Client: A helix-borne tyrosine marks this site on recombinase RecB from Ignicoccus, and I have a minibinder to go against it.

Target sequence: MKVYLVAHAPSSVQRLEDFAKLAFNLDLVDVLVVTKPSGVAAQVGLPEISKMAYKLDKKLVVLPDIDDAVELLKPDKVYTVSHDYGRRVRELEKADSVMIVVGLSDPGLTKTEAQKGEAIYPDGTSGDIGPIAAVSILLSGLGK

Starting binder: GKRERRIKFAAGLAYLMLELGESEEEAEEILKEKFSEEELEEIFDLAEEIAEKGEEDFDVEFYIVLAVSLENIKELLDMI

In silico complex, binder last:
Amino acid sequence: MKVYLVAHAPSSVQRLEDFAKLAFNLDLVDVLVVTKPSGVAAQVGLPEISKMAYKLDKKLVVLPDIDDAVELLKPDKVYTVSHDYGRRVRELEKADSVMIVVGLSDPGLTKTEAQKGEAIYPDGTSGDIGPIAAVSILLSGLGK
Amino acid sequence: GKRERRIKFAAGLAYLMLELGESEEEAEEILKEKFSEEELEEIFDLAEEIAEKGEEDFDVEFYIVLAVSLENIKELLDMI
Repeated sequence: MKVYLVAHAPSSVQRLEDFAKLAFNLDLVDVLVVTKPSGVAAQVGLPEISKMAYKLDKKLVVLPDIDDAVELLKPDKVYTVSHDYGRRVRELEKADSVMIVVGLSDPGLTKTEAQKGEAIYPDGTSGDIGPIAAVSILLSGLGK
Repeated sequence: GKRERRIKFAAGLAYLMLELGESEEEAEEILKEKFSEEELEEIFDLAEEIAEKGEEDFDVEFYIVLAVSLENIKELLDMI
């Protein structure tokens, strides 16, 4: 099974680096894709996470937008992580390839972006727990 | 569309293979399993354009691939 993590529109260097640390240190994750990077997150953050990927022998791909990731990688299943729009789930359906899209901007994914996959959020949460915690819980439930 | 995205991604892979010291013939041998002769011509033309302008000077039209080894490049190629 292949797992593609898509980090969309990172709003800060710190958010991007923290998410890359998660993605590159989870054995389940095959590729980190960063989509629509801009500003200082791109100028400072991408070089930093590129060094991390190099040191850990991991794959990093940078693409213009979520649609480019979906069309290029052709995952069997696309999930979008959204507190506002996601169905609450305890487990995710296993597939040969699974893409998980998360917004690293302050508002998270827009409604249109969330609709690019099956919108989900971890069950048992009373509020927004942030992208790293949400992805971590959801990945622990993959294939259960 | 889909064809254009695959060609752009493959051009990024081709550029990276050349930067790692592979010859054009070696890079073509790897890519020809996934691409036609016509597509390979487009891929290497675009890879040459990337090399002339540099990755940092391109807009979002060019896909950036940061696979740091030939093995990672081959794995990324298998994903598309």

Consultant: Every structure and outcome here is a computed prediction, with no assay behind it. That tyrosine is the target's Tyr54, near a strand that the binder pairs with. Edited residues are always the binder's, and their contact partners are the target's.

Client: Take glutamine in place of Leu66, aspartate in place of Glu75 and lysine in place of Leu76. Leu66 pairs with Leu60, Glu75 forms a salt bridge with Lys59, and Leu76 rests on Val31, Lys59 and Val61. True or false: predicted binding falls below the start's.

Consultant: True, and no reliable pose emerges. Lysine may sit poorly among valines and beside another positive charge, though the edits aren't separated.

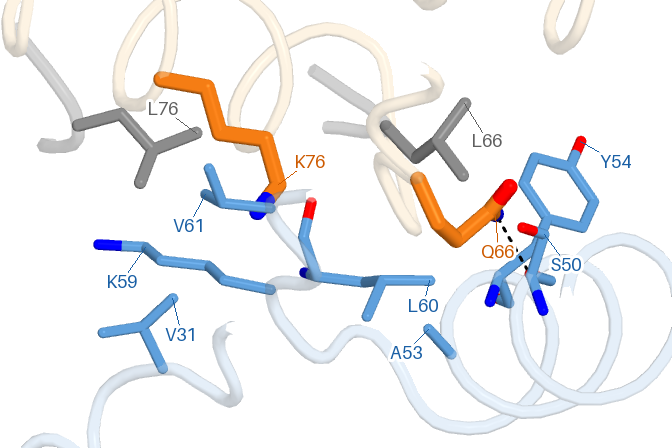
Binder Gln66 and Lys76 near target Leu60, Lys59 and Val61, with old side chains gray, new ones orange and target residues blue. Throughout, dashed lines are the polar contacts of just the one model drawn; a bond that most other predictions lack is treated as absent in the text.

Client: What is the expected outcome of leucine in place of Phe9, which lies against Val61 and Leu72, with isoleucine in place of Leu66, the partner of Leu60?

Consultant: Probably diminished binding, with the placement uncertain. Leucine may cover that hydrophobic patch less fully than a ring.

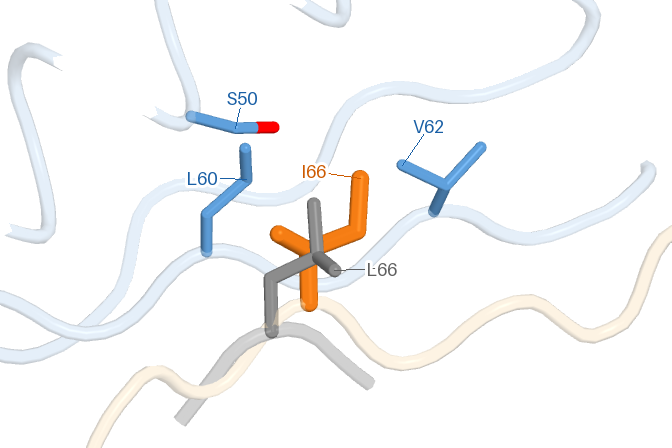
Isoleucine in place of Leu66, with target Ser50, Leu60 and Val62.

Client: I'm tempted to drop asparagine in place of Arg5, which bridges to Asp68, with arginine in place of Leu76, from the Val31 patch. Would I miss a better binder?

Consultant: No, predicted binding declines and the pose is unresolved. Losing a charge pair and adding a cation near Lys59 could both hurt.

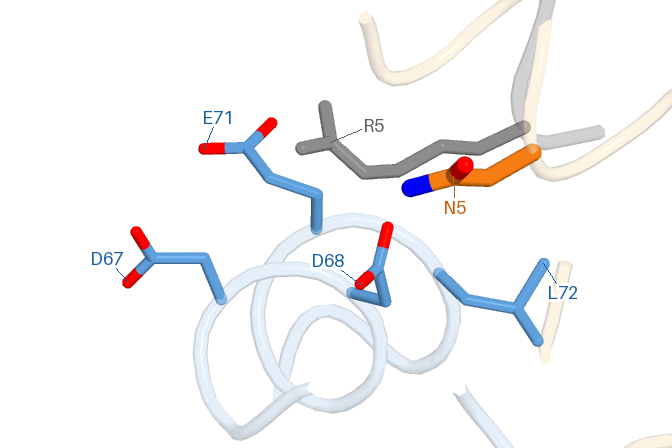
Asparagine in place of Arg5, overlaid on the earlier pose, with target Asp68 and Glu71.

Client: Does that asparagine leave binding intact alongside threonine in place of Ser69, which grazes Asp57, and phenylalanine in place of Leu76?

Consultant: No, the prediction is weaker, without a dependable pose. The missing arginine is a shared suspect, but position 76 changes both times too.

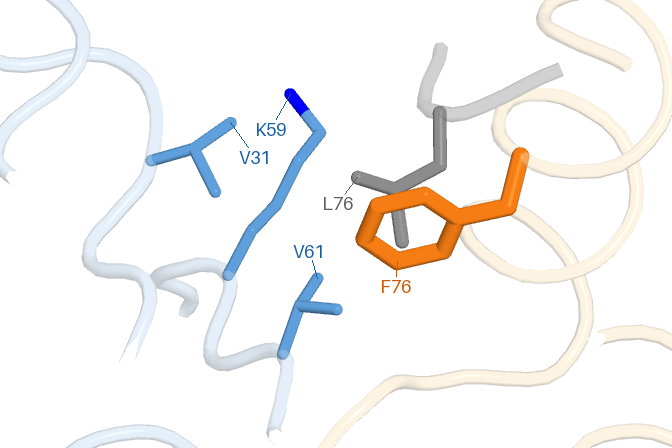
Phenylalanine in place of Leu76, with target Val31, Lys59 and Val61.

Client: Ala67 brushes Leu60, and Met79 nestles against Tyr4, Val31 and Lys59. Which way would arginine in place of Ala67 and tyrosine in place of Met79 move binding?

Consultant: Downward, in the prediction. With no trustworthy pose, crowding by the larger side chains is only a guess.

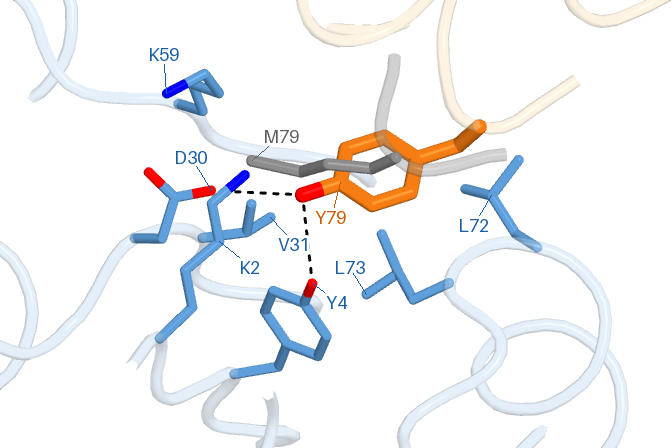
Tyrosine in place of Met79, with target Tyr4, Val31 and Lys59.

Client: Try lysine in place of Glu75, the partner of Lys59, and valine in place of Ile80, which touches Leu72. True or false: predicted binding drops.

Consultant: True, and the pose is unsettled. Reversing the charge plausibly turns attraction to Lys59 into repulsion.

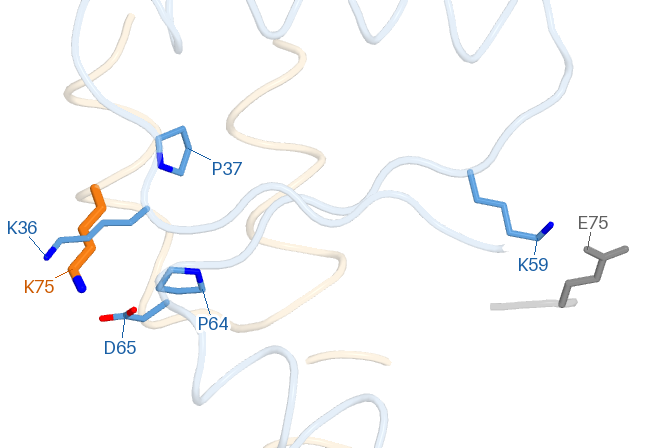
Lysine in place of Glu75, overlaid on the earlier pose, with target Lys59.

Client: What do you expect from tryptophan in place of Arg5, methionine in place of Arg6 and leucine in place of Tyr63? Arg5 and Tyr63 both bond to Asp68, Tyr63 also covers Leu63, Pro64 and Leu72, and Arg6 skims Leu72.

Consultant: Probably poorer binding, with no clear placement. Neither replacement at 5 or 63 can readily reproduce the old bond to Asp68, which may matter.

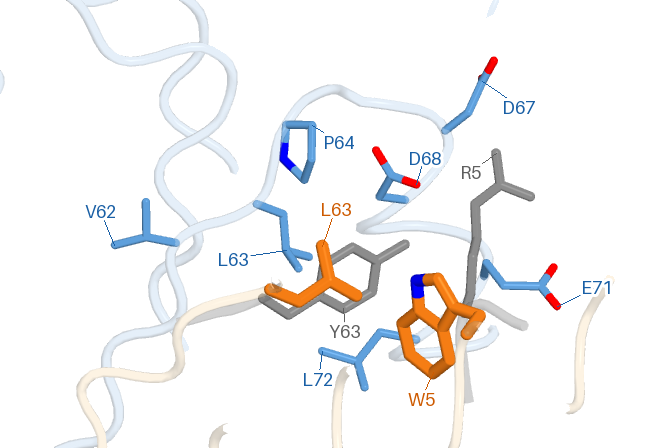
Binder Leu63 and Trp5, with target Pro64, Asp68 and Leu72.

Client: Would I miss anything by dropping valine in place of Lys2, which lies against the like-charged Lys74, with histidine in place of Phe9, over Val61 and Leu72?

Consultant: No, expected binding declines and no firm pose appears. Histidine's polarity may cost more than removing the repulsion saves.

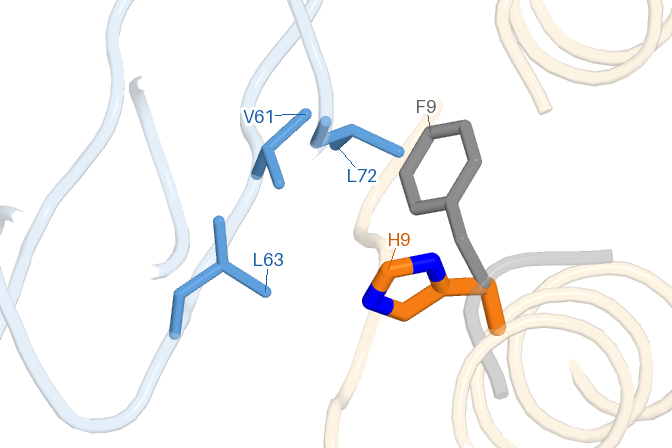
Histidine in place of Phe9, with target Val61, Leu63 and Leu72.

Client: Do serine in place of Leu66, on Leu60, and glycine in place of Val68, on Tyr54, leave binding intact?

Consultant: Yes, and predicted binding improves greatly, making this the current lead. Ser66 keeps the strand pairing and hydrogen-bonds to Ser50. Gly68's backbone bonds to Asp57, as does binder Ser69, although binder Tyr63 loses Asp68 and Leu72. Glycine may let the loop settle against the aspartate, but the two edits share the credit.

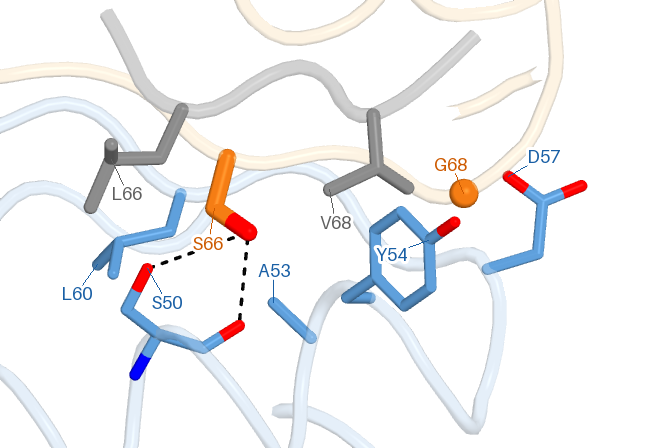
Binder Ser66 and Gly68, with target Ser50, Tyr54, Asp57 and Leu60.

Client: In what direction would histidine in place of Ala67 and isoleucine in place of Leu76 move things? Ala67 now lightly meets Ala53, Tyr54 and Asp57 through Lys59, while Leu76 leans on Lys59.

Consultant: Sharply downward, as modelled. Ile76 retains Lys59, but His67 only grazes Tyr54, and binder Ser66 loses its packing and one bond at Ser50. The ring may displace the loop.

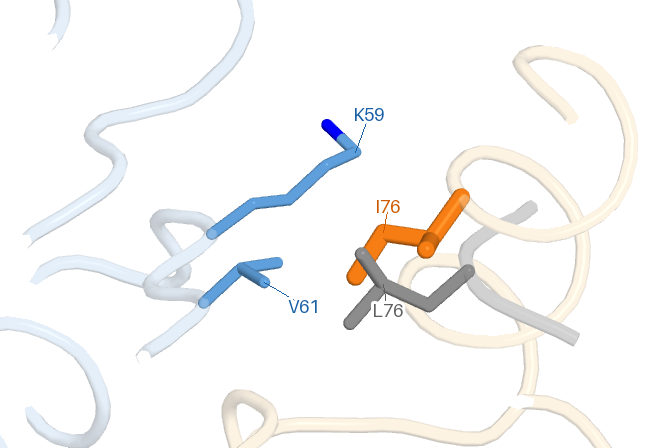
Isoleucine in place of Leu76, with target Lys59 and Val61.

Client: Consider valine in place of Glu55, which skims Lys51, tyrosine in place of Phe58, on Leu46, and glutamine in place of Ser66, bonded to Ser50. True or false: predicted binding falls behind the current lead's.

Consultant: False, it improves, and all three edits carry forward. Val55 has no stable partner and Tyr58 stays on Leu46. Gln66 bonds to Ser50 and extends to Ala53 and Tyr54, so its reach may help. The earlier setback with Gln66 involved different companion edits.

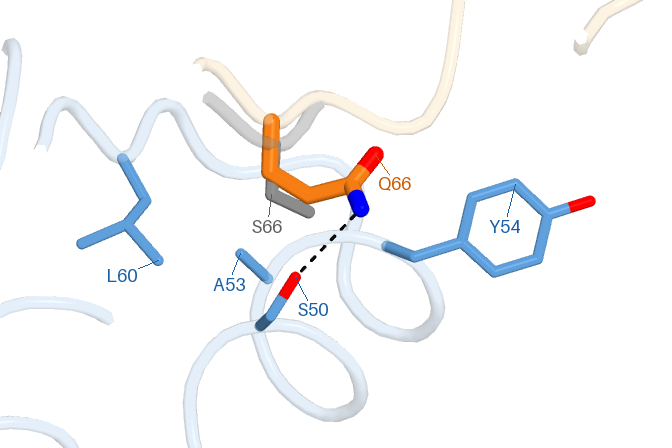
Glutamine in place of Ser66, with target Ser50, Ala53, Tyr54 and Leu60.

Client: What is expected of tyrosine in place of Phe9, leucine in place of Tyr58 and isoleucine in place of Gly68? The old residues meet Val61 and Leu72, Leu46, and Asp57, respectively.

Consultant: Probably much weaker binding, with no credible pose. A branched residue at 68, like the original valine, may obstruct the approach to Asp57, though losing the ring at 58 could contribute.

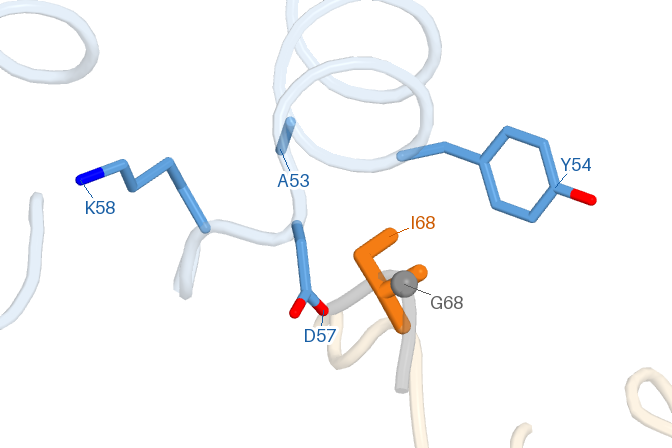
Isoleucine in place of Gly68, with target Tyr54, Asp57 and Lys58.

Client: Can I skip tyrosine in place of Arg6, which grazes Leu72, with serine in place of Ala67, which grazes Tyr54, Asp57 and Lys58?

Consultant: Yes, predicted binding declines. Tyr6 packs against Leu72 and bonds to Lys74, and Ser67 bonds to Asp57 and Lys58's backbone. However, binder Gln66 loses its bond to Ser50, and binder Asn72 its bond to Lys59. The new bonds may come at the expense of better ones.

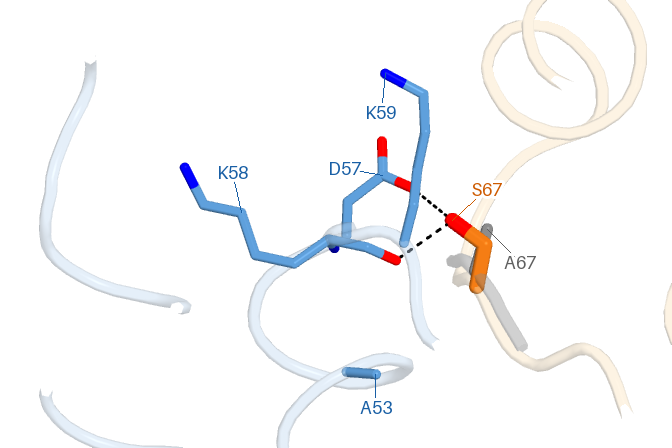
Serine in place of Ala67, with target Asp57 and Lys58.

Client: Does binding survive alanine in place of Val60, on Pro64, and phenylalanine in place of Ile64, which pairs with and rests on Val62?

Consultant: Yes, it is predicted to improve, giving a new current lead. Both keep their partners, Phe64 adds Ser50, and binder Val55 now meets Leu46 and Pro47. The ring may fill space between the target's strand and helix, though its effect isn't isolated.

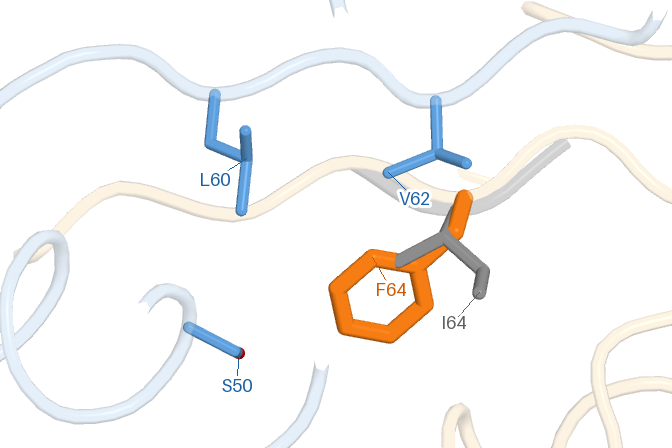
Phenylalanine in place of Ile64, with target Ser50, Leu60 and Val62.

Client: Where does binding go with phenylalanine in place of Tyr63, threonine in place of Asn72 and glutamine in place of Glu75? Tyr63 covers Leu63 and Pro64, Asn72 bonds to Asp57 and Lys59, and Glu75 bridges to Lys59.

Consultant: It stays about put in the prediction. Phe63 keeps the packing, Thr72 still bonds to Asp57, and Gln75 hydrogen-bonds to Lys59. The hydroxyl at 63 and the charge at 75 appear dispensable here.

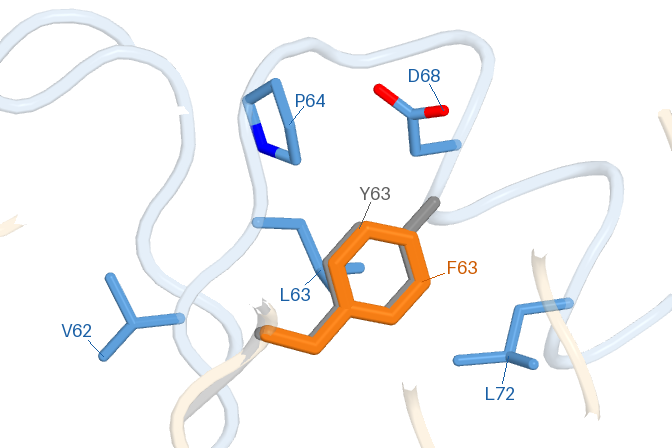
Phenylalanine in place of Tyr63, with target Leu63 and Pro64.

Client: Take serine in place of Gly1, which has no steady partner, isoleucine in place of Leu20, on Tyr54, and alanine in place of Met79, on the target's Lys2, Tyr4, Val31 and Lys59. True or false: predicted binding suffers.

Consultant: False, it is about as good. Ser1 stays free, while Ile20 and Ala79 make only glancing contact, suggesting that the old packing is peripheral.

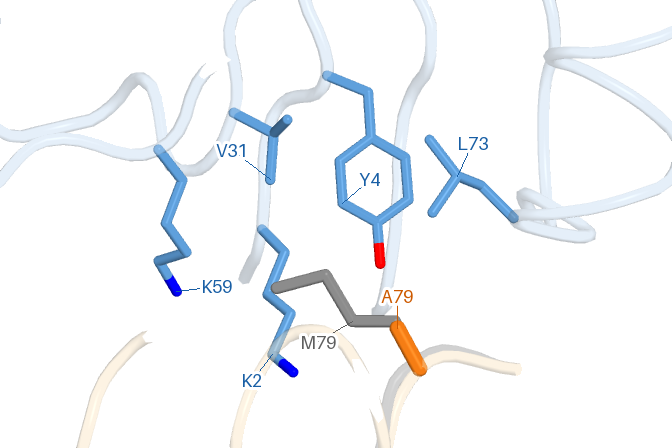
Alanine in place of Met79, with target Tyr4, Val31 and Lys59.

Client: What do you expect from just those edits at Leu20 and Met79, keeping Gly1?

Consultant: Probably unchanged binding. The same contacts thin out, so the serine doesn't seem to be masking a loss.

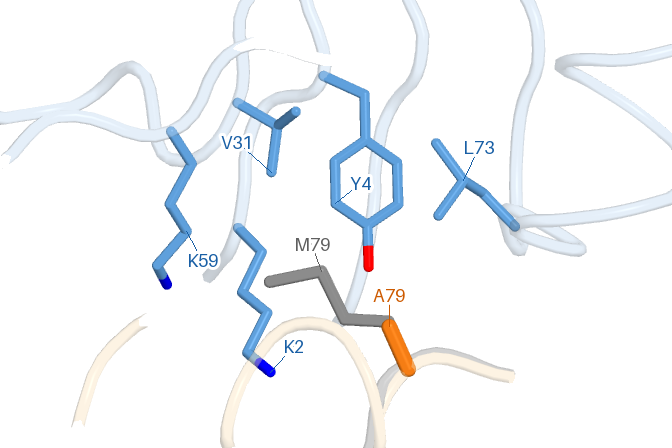
Alanine in place of Met79, with target Lys2, Tyr4 and Leu73.

Client: I'm tempted to drop lysine in place of Glu22 with asparagine in place of Glu61, since neither glutamate has a lasting target contact. Would I miss a gain?

Consultant: No, predicted binding is about the same. Neither replacement engages the target, which probably explains it.

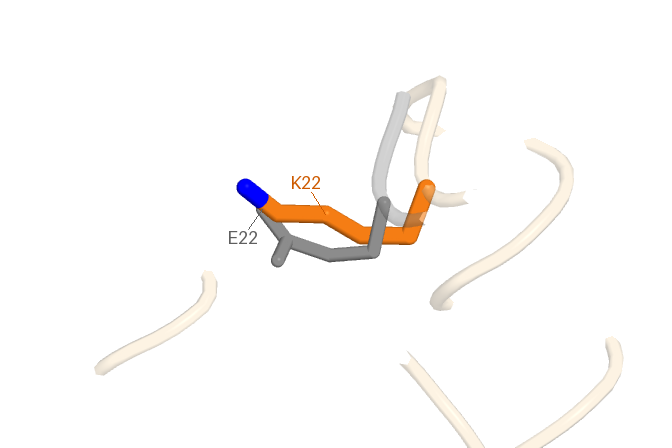
Lysine in place of Glu22, with no target residue near enough to draw.

Client: Do tyrosine in place of Phe9, methionine in place of Phe64 and valine in place of Met79 leave binding intact? Phe9 covers Val61 and Leu72, Phe64 meets Ser50 and Val62, and Met79 occupies the Tyr4 patch.

Consultant: Yes, essentially untouched in the prediction. Tyr9 keeps both partners, Met64 holds Val62 and reaches Leu46, and Val79 shifts to Leu73. Tyr9 therefore seems an unlikely sole cause of the earlier large drop.

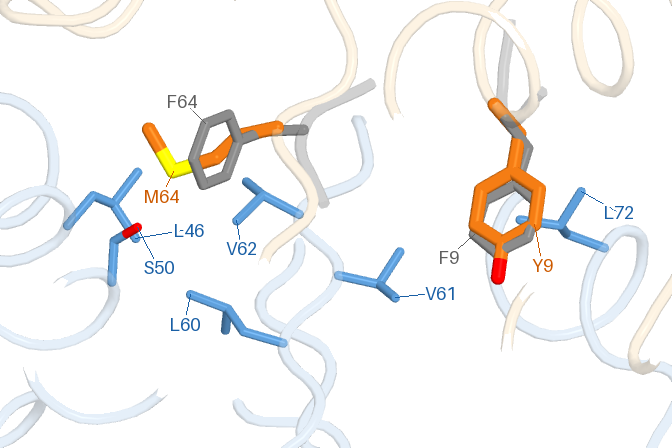
Binder Met64 and Tyr9, with target Leu46, Val61, Val62 and Leu72.

Client: Which design comes out best overall?

Consultant: The one carrying Val55, Tyr58, Ala60, Phe64, Gln66 and Gly68. It has a confidently modelled interface and is predicted to bind far better than the start.

Final binder: GKRERRIKFAAGLAYLMLELGESEEEAEEILKEKFSEEELEEIFDLAEEIAEKGVEDYDAEFYFVQAGSLENIKELLDMI

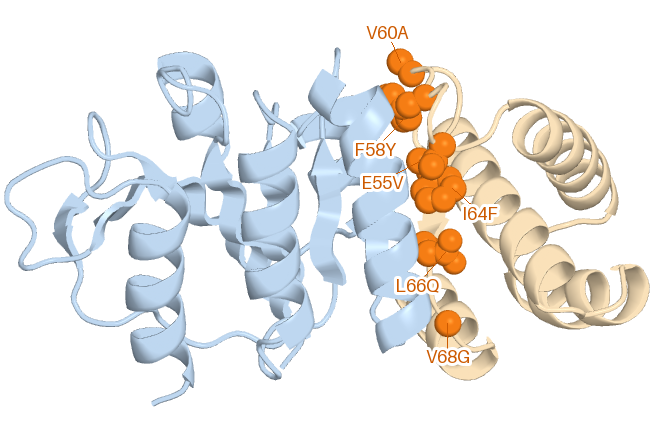
The final complex, target pale blue and binder pale orange, with side chains that differ from the start as orange spheres.

Client: So what does this target want?

Consultant: The predictions favor backbone pairing of binder positions 64 and 66 with target Val62 and Leu60. They favor a large hydrophobic side chain at 64, a polar one reaching Ser50 at 66, and alanine, glycine and serine at 67 to 69, beside Asp57.

Around that core, they favor phenylalanine or tyrosine at binder positions 9, 58 and 63, arginine at 5 for Asp68, leucine at 76, and hydrogen-bonding partners for Asp57 and Lys59 at 72 and 75. Positions 20 and 79 tolerate some trimming or reshaping. Avoid bulk at 67 and 68, and positive charge facing Lys59, bearing in mind that these lessons all come from combined edits.